User: What surface does this nanobody cover on its target, the pleckstrin homology (PH) domain-containing protein from Abyssicoccus albus?

Target: MKLNELKFDELYPTEKVGPSVVGTVEYEIEGQSEYKAAYILTNERLIMNALMKDEVYQRNIPYNAIQSGFIQEDDLFLQMGEMRVKMKDIIEGDKEQFVEYLNEQLNK

Starting nanobody: QVQLQESGGGLVQPGGSLRLSCAASGDISSLLAAGWYRQSPGKQRELVATINSEGSTNHVYSVKGRFTISRENAKNAWYLQMNSLKPEDTGVYYCHAFFPPFRDSWGQGTQVTVSS

Co-folded model of the target and the binder:
């Protein structure tokens, strides 16, 4: 199952899919501290699909919850309030294109 | 842990107004963004408006100038003032709360019907 794919019926009526990345997100949930995940950008939101115990969990992250995105030491970071969330080991997607698109959405 | 309850929906004529309220129970001190979404019959749920912890708002094009999201921190509540309502605004409206890094909560929805 590809984490960076969306079903046709998951999008809002005027929503268009943009860049995505697949990597490993660091955050502790239920005793597990790393998750293979995709970030998928659209013209409306960031969608995270995370693989957790062979199940995919989807989260919808409004752009208003994200202050910035950036690359540091080859890893992708999202600033979310006082928390900086790392995605490492990116295996799919163009992280520079992703960050450029994300910051464009954050500034509009 | 956080529970959201919408109120204020109803039946209104075109051109009328409604004010939706979302009351949160539980600790929302880490709330990053609050929002309103809607789902029209036969369509996907869509974003309507968001407000972040700094008070910055975003409204989708179709409601800009007609709808205003606001937040009242002392009451753990946020609101959607809906003016100049059109039949196309008919749907179930859901409030939404987003917490870092990837936790969210949804209300159960309140029906808004715009019809003569």
């Amino acid at each position: 199952m590809k984490l960076n794919e969306l079903k046709f019926d998951e999008l809002y009526p005027t929503e268009k899919v943009g860049p995505s990345v697949v990597g490993t997100v660091e955050y502790e949930i239920e005793g597990q501290s790393e998750y293979k995940a995709a970030y998928i950008l659209t013209n409306e939101r960031l969608i995270m699909n995370a693989l957790m115990k062979d199940e995919v969990y989807q989260r919808n992250i409004p752009y208003n919850a994200i202050q910035s995105g950036f690359i540091q030491e080859d890893d992708l970071f999202l600033q979310m309030g006082e928390m900086r969330v790392k995605m490492k080991d990116i295996i799919e997607g163009d992280k520079e294109q992703f960050v450029e698109y994300l910051n464009e959405q954050l500034n509009k | 842990q956080v529970q959201l309850q919408e109120s204020g929906g109803g039946l209104v004529q075109p051109g009328g107004s409604l004010r939706l309220s979302c009351a949160a129970s539980g600790d929302i001190s880490s709330l990053l963004a609050a929002g309103w979404y809607r789902q029209s019959p036969g369509k996907q749920r869509e974003l309507v408006a968001t407000i972040n912890s700094e008070g910055s708002t975003n409204h989708v094009y179709s409601v800009k100038g007609r709808f205003t999201i606001s937040r009242e921190n002392a009451k753990n509540a946020w609101y959607l003032q809906m003016n100049s309502l059109k039949p196309e605004d008919t749907g179930v409206y859901y409030c939404h709360a987003f917490f870092p890094p990837f936790r969210d909560s949804w209300g159960q929805g309140t029906q808004v019907t715009v019809s003569s």

Reply: It covers a largely hydrophobic patch of target strands, including Tyr27, Met48, Ile61 and Met80, and extends to helical Asn64 and Ala65 and a loop at Tyr12. Numbering is sequential along each chain, with no antibody scheme. All structures and binding effects here are computed, and confirming them would take experiments.

User: What does mutating the binder's phenylalanine 98 to tyrosine do?

Reply: It is predicted to be neutral, so the starting design remains the baseline. Either ring at this CDR3 position lies against the target's Ile61, Pro62, Ala65 and Met80, and the added hydroxyl finds no evident partner.

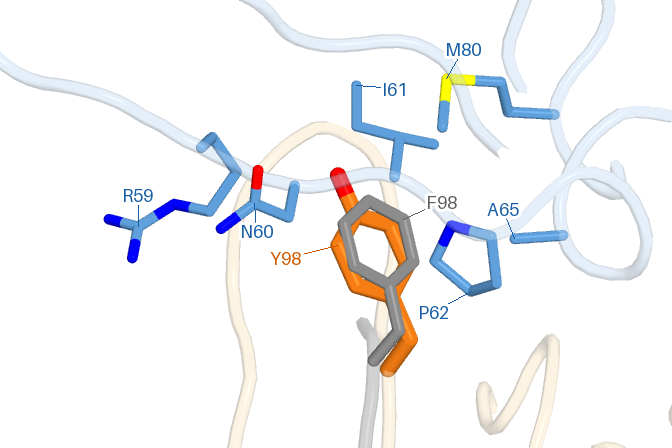
Phenylalanine 98 to tyrosine, with the old side chain gray, the new one orange, and target residues including Ile61, Pro62 and Met80 blue. Only one of the repeated predictions is pictured each time, with dashes for its possible hydrogen bonds; only those that persist from model to model count as bonds in the text.

User: And isoleucine 51 to tyrosine?

Reply: This design ranks lower and is dropped. Both side chains at this CDR2 position only graze target Asn64, so the contacts do not explain the loss. A bulky ring may fit poorly within the nanobody itself.

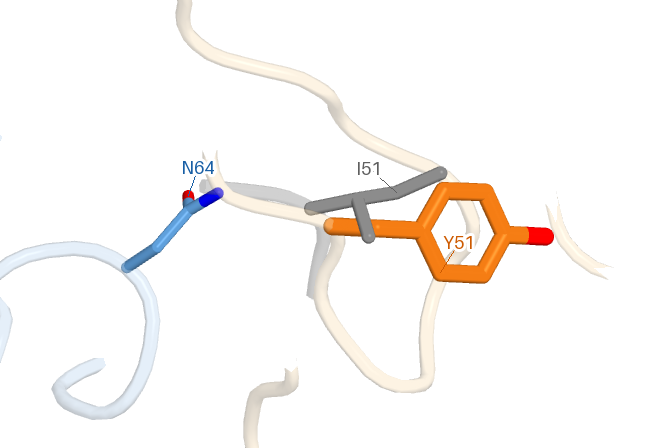
Isoleucine 51 to tyrosine, near target Asn64.

User: What about phenylalanine 102 to glutamate?

Reply: The mutation is predicted to weaken binding, so phenylalanine stays. In CDR3, the ring contacts the target's Val25, Tyr39, Met48, Ile61 and Val85. Glutamate forms a salt bridge with target Arg59 but packs against only Tyr27 and Met48. The charge pair apparently cannot repay the lost hydrophobic contact.

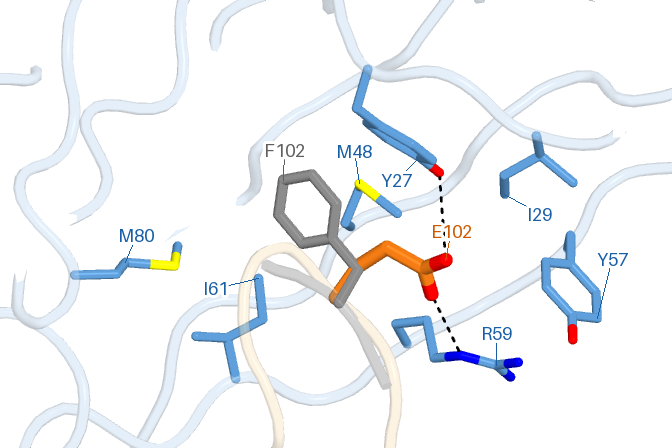
Phenylalanine 102 to glutamate, with target Tyr27, Met48, Arg59 and Ile61.

User: How does asparagine 58 to lysine fare?

Reply: It is predicted to improve binding, and this design becomes the baseline. The CDR2 asparagine hardly reaches target Asn64, whereas lysine rests against it and hydrogen bonds to the backbone of Lys108, the target's last residue. The longer reach probably helps, even though binder Asn52 loses its bond to the Asn64 backbone.

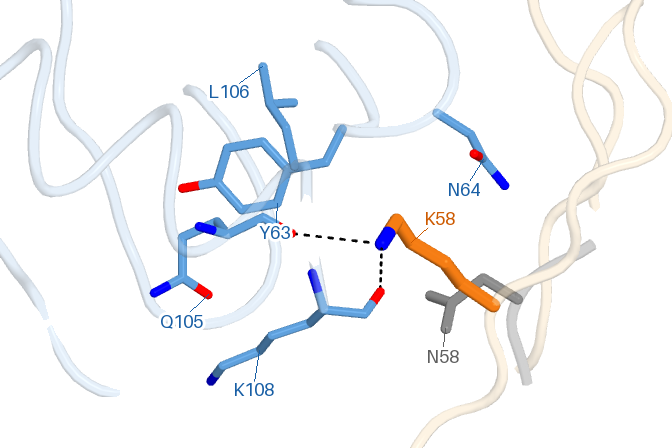
Asparagine 58 to lysine, with target Asn64 and Lys108.

User: What happens with asparagine 52 to aspartate plus phenylalanine 102 to leucine?

Reply: The pair is predicted to be deleterious, and neither is kept. In CDR2, aspartate loses the hydrogen bond to target Asn64, perhaps because it lacks asparagine's donor group. Leucine retains the target's Met48 and Ile61 but trades Val25 and Val85 for Tyr27 and Met80. Framework contacts shift too, and the blame cannot be assigned to either mutation.

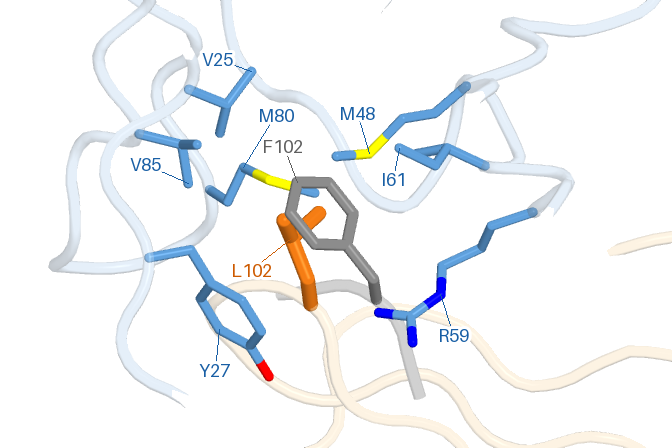
Phenylalanine 102 to leucine, with target Val25, Met48, Ile61 and Val85.

User: And serine 56 to arginine with proline 100 to aspartate?

Reply: Together they are predicted to strengthen binding, and both join Lys58 in the baseline. In CDR2, Arg56 keeps serine's backbone hydrogen bond to target Asn64 and adds bonds to the backbone of target Leu106 and Lys108, a natural role for a long hydrogen bond donor. In CDR3, proline only brushes target Met80, while aspartate hydrogen bonds to target Tyr27 and packs against it and Met83. Either mutation, or both, could supply the gain.

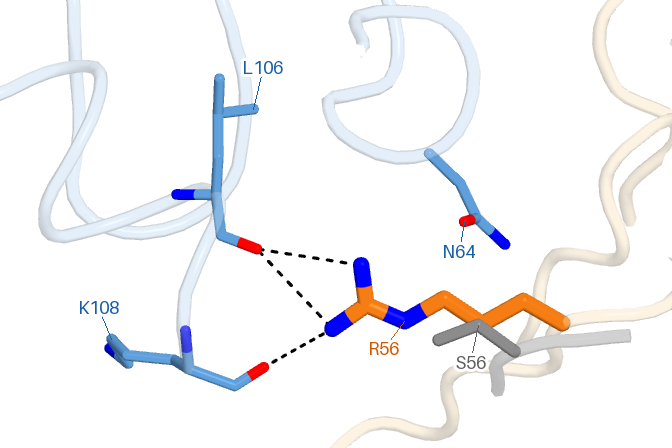
Serine 56 to arginine, with target Asn64, Leu106 and Lys108.

User: What does phenylalanine 98 to leucine do?

Reply: It is predicted to destabilize the complex and is set aside. The ring spans the target's Ile61, Pro62, Ala65 and Met80, but leucine reaches only Ile61. Since tyrosine is tolerated, this site seems to need aromatic breadth as well as hydrophobicity.

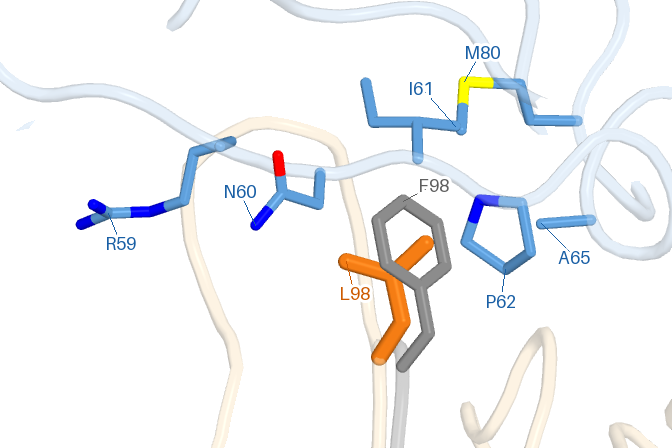
Phenylalanine 98 to leucine, with target Ile61, Pro62, Ala65 and Met80.

User: How about proline 101 to isoleucine?

Reply: The design ranks about level with the baseline, which stands. Both CDR3 residues touch the target's Met48, Ile61 and Met80. Isoleucine exchanges target Val85 for Tyr27 and adds a backbone hydrogen bond to Arg59, while its binder neighbours lose contact with target Met83 and Val25. The gains and losses may cancel.

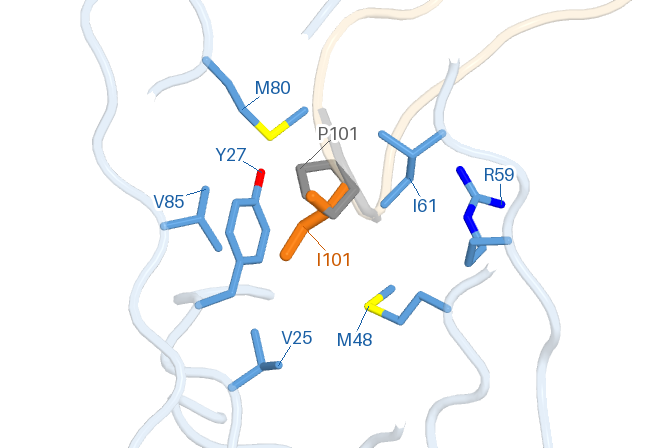
Proline 101 to isoleucine, with target Tyr27, Met48, Ile61 and Met80.

User: And arginine 103 to asparagine?

Reply: The predicted effect is neutral, and arginine stays. Neither residue at this CDR3 position makes a lasting contact with the target, which probably explains why removing the charge matters little.

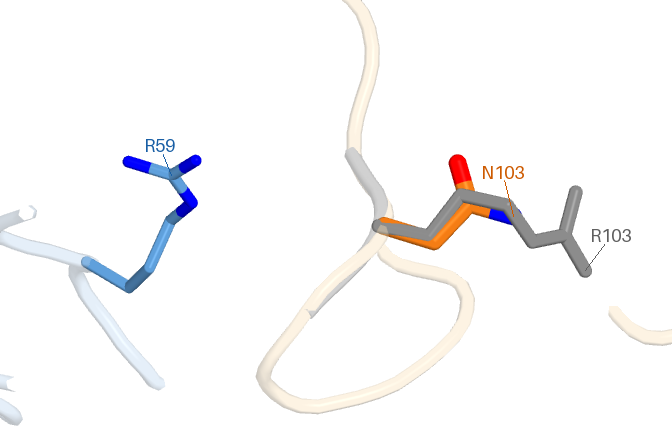
Arginine 103 to asparagine, with target Arg59.

User: What about isoleucine 51 to proline?

Reply: This is predicted to impair binding severely and is discarded. Where isoleucine only skims target Asn64, proline gains a backbone hydrogen bond to it, but neighbouring binder Asn52 loses its hydrogen bonds and packing there. Proline's constrained backbone plausibly distorts CDR2.

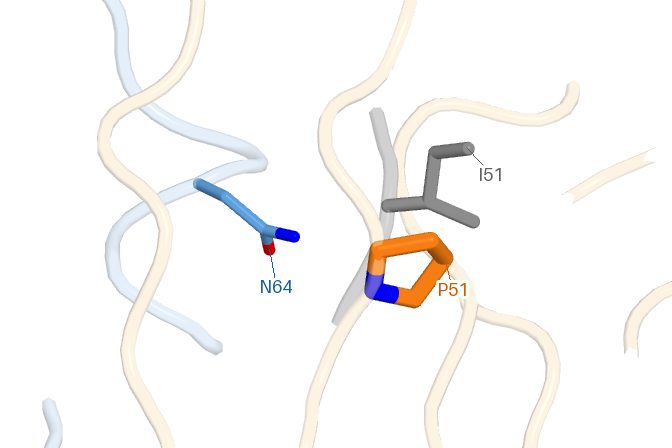
Isoleucine 51 to proline, near target Asn64.

User: And isoleucine 51 to valine?

Reply: Predicted binding is essentially unchanged, so isoleucine remains. Valine has the same marginal contact with target Asn64. Being similarly branched and hydrophobic, it probably supports the loop in the same way.

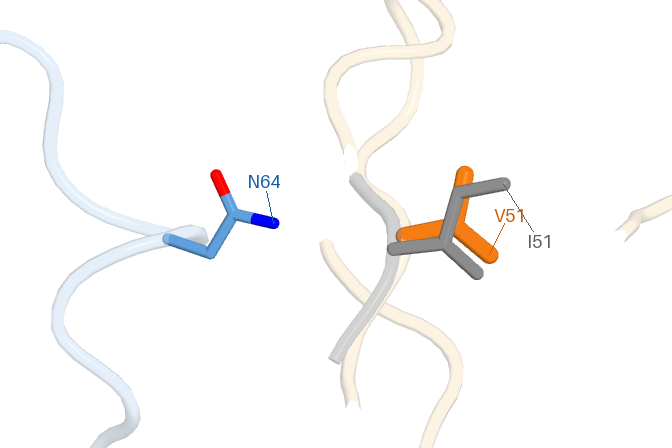
Isoleucine 51 to valine, near target Asn64.

User: What comes of asparagine 52 to aspartate with phenylalanine 102 to glutamine?

Reply: The design ranks far lower and is dropped. Aspartate still touches target Asn64 but forfeits the hydrogen bonds to its side chain and backbone. In this baseline, binder Phe102 lies against the target's Val25, Tyr27, Ile29, Tyr35, Met48 and Met52, of which polar glutamine keeps only Tyr27 and Ile29. Both losses probably matter, though their shares are unknown.

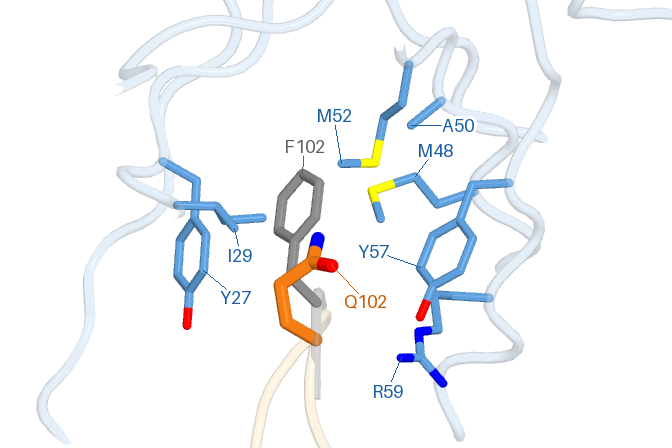
Phenylalanine 102 to glutamine, with target Tyr27, Ile29, Met48 and Met52.

User: How does aspartate 100 to serine compare?

Reply: It is predicted to be neutral, leaving aspartate in place. Serine preserves the hydrogen bond to target Tyr27 and the packing against Tyr27 and Met83. That suggests a small polar side chain suffices without a negative charge.

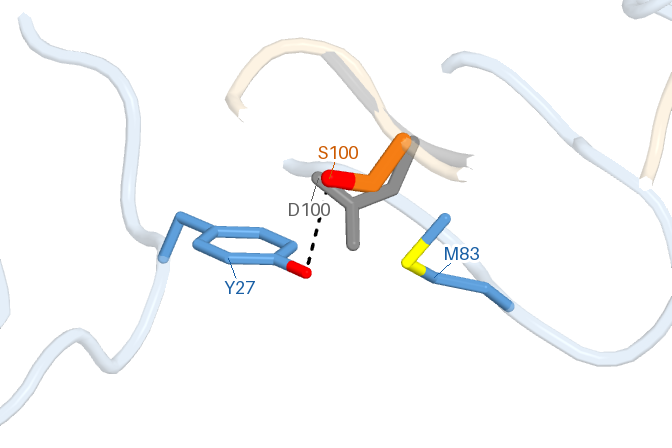
Aspartate 100 to serine, with target Tyr27 and Met83.

User: What about asparagine 52 to histidine with histidine 96 to serine?

Reply: The combination is predicted to weaken binding and is not kept. His52 touches target Asn64 without asparagine's hydrogen bonds, and binder Leu32 loses contact with target Ala65. Position 96 in CDR3 has no persistent target contact before or after. The missing bonds are a plausible cause, but an indirect effect of Ser96 remains possible.

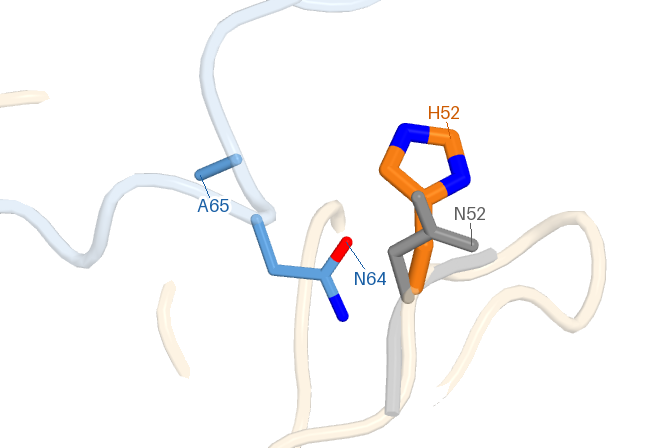
Asparagine 52 to histidine, with target Asn64 and Ala65.

User: And lysine 58 to histidine?

Reply: The two designs rank about the same, so lysine stays. Histidine only grazes the target's Glu44 and Asn64 and loses the bond to the Lys108 backbone, so these contacts alone do not explain the tie. Binder Arg56, which also bonds to that backbone, may now make lysine's contribution dispensable.

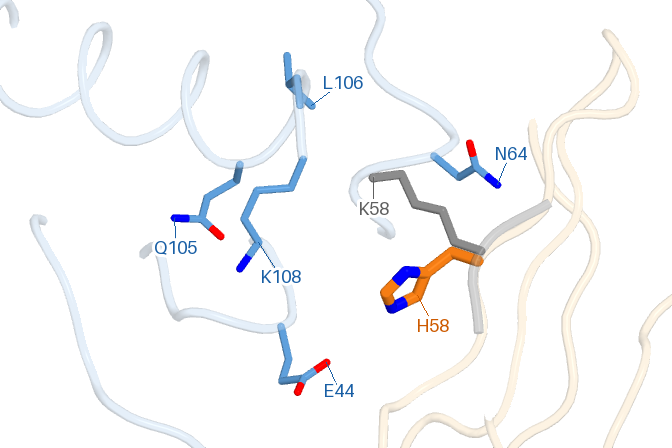
Lysine 58 to histidine, with target Glu44, Asn64 and Lys108.

User: What does aspartate 104 to threonine do?

Reply: The mutation is predicted to be neutral, and the baseline holds. Neither side chain at this CDR3 position engages the target consistently, so there seems little to gain or lose.

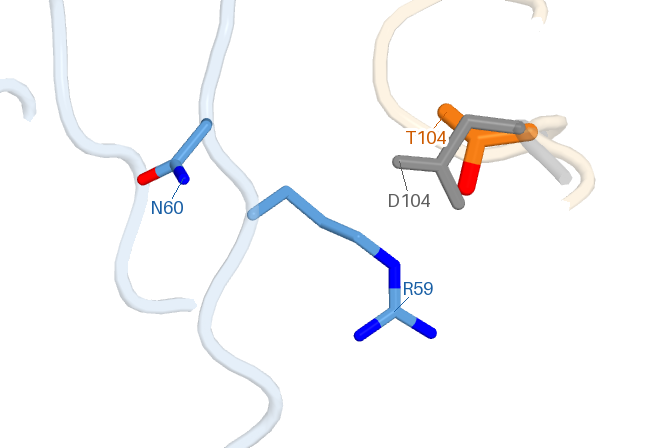
Aspartate 104 to threonine, with target Arg59 and Asn60.

User: How about threonine 50 to leucine?

Reply: It is predicted to destabilize the complex, so threonine is retained. Leucine at this CDR2 position packs against the target's Pro62 and Asn64 but lacks threonine's hydrogen bond to Asn64. Binder Asn52 and Arg56 each lose a bond to that residue too, suggesting that the larger side chain disturbs the polar network. A new salt bridge from binder Lys58 to target Glu44 apparently cannot compensate.

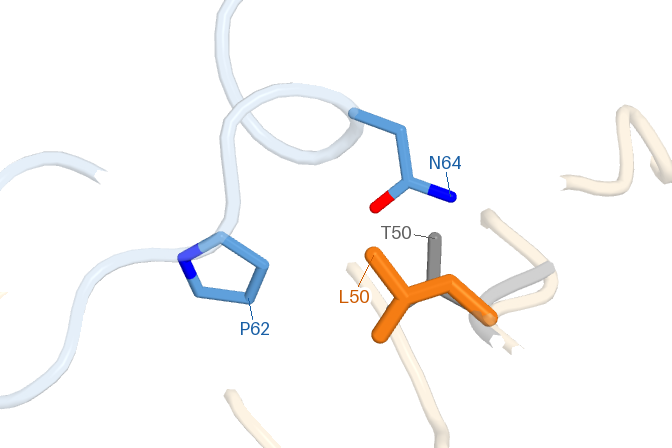
Threonine 50 to leucine, with target Pro62 and Asn64.

User: And isoleucine 51 to leucine?

Reply: No real change in binding is predicted, and isoleucine stays. Both scarcely contact target Asn64. With valine also tolerated, and tyrosine and proline disfavored, the position seems to play a structural role suited to a branched aliphatic residue.

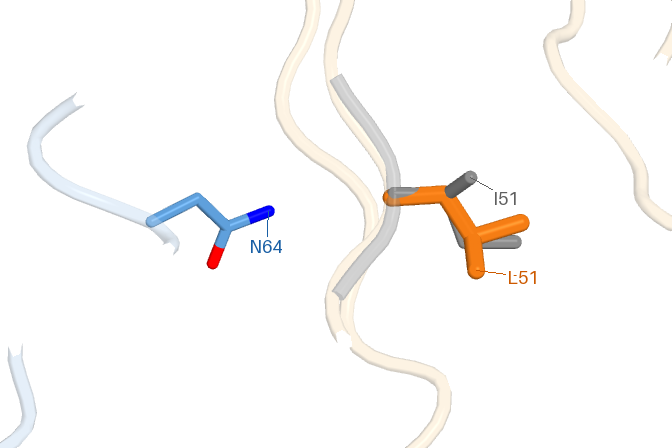
Isoleucine 51 to leucine, near target Asn64.

User: Which design is best overall?

Reply: It is the baseline carrying serine 56 to arginine, asparagine 58 to lysine and proline 100 to aspartate. It ranks far higher than the start, and its interface is predicted with confidence.

Final nanobody: QVQLQESGGGLVQPGGSLRLSCAASGDISSLLAAGWYRQSPGKQRELVATINSEGRTKHVYSVKGRFTISRENAKNAWYLQMNSLKPEDTGVYYCHAFFDPFRDSWGQGTQVTVSS

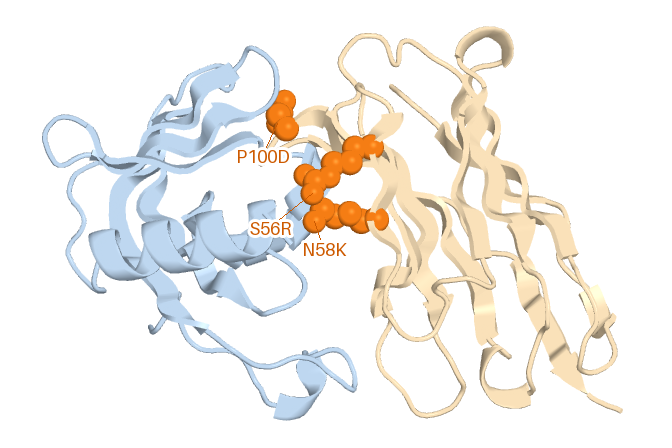
The whole final complex, with the target pale blue, the binder pale orange and the side chains that differ from the start as orange spheres.

User: What does this target want from a binder?

Reply: The predictions favor aromatic CDR3 residues over the target's hydrophobic strands: phenylalanine or tyrosine at binder position 98, and phenylalanine at 102. Between them, position 100 accepts aspartate or serine bonding to target Tyr27, and 101 accepts proline or isoleucine. Binder positions 103 and 104 appear to matter little.

In CDR2, they favor small polar residues, Thr50 and probably Asn52, hydrogen bonding to target Asn64. Long donors at binder positions 56 and 58 reach the target's C-terminal backbone, although histidine also serves at 58 in the final design.

They argue against leucine at binder position 50 or 98, glutamate at 102, and tyrosine or especially proline at 51. Replacing Asn52, or placing leucine or glutamine at 102, also looks unfavorable, though that evidence comes only from paired mutations. A new salt bridge is not expected to help here if it costs hydrophobic packing or the bonds around target Asn64.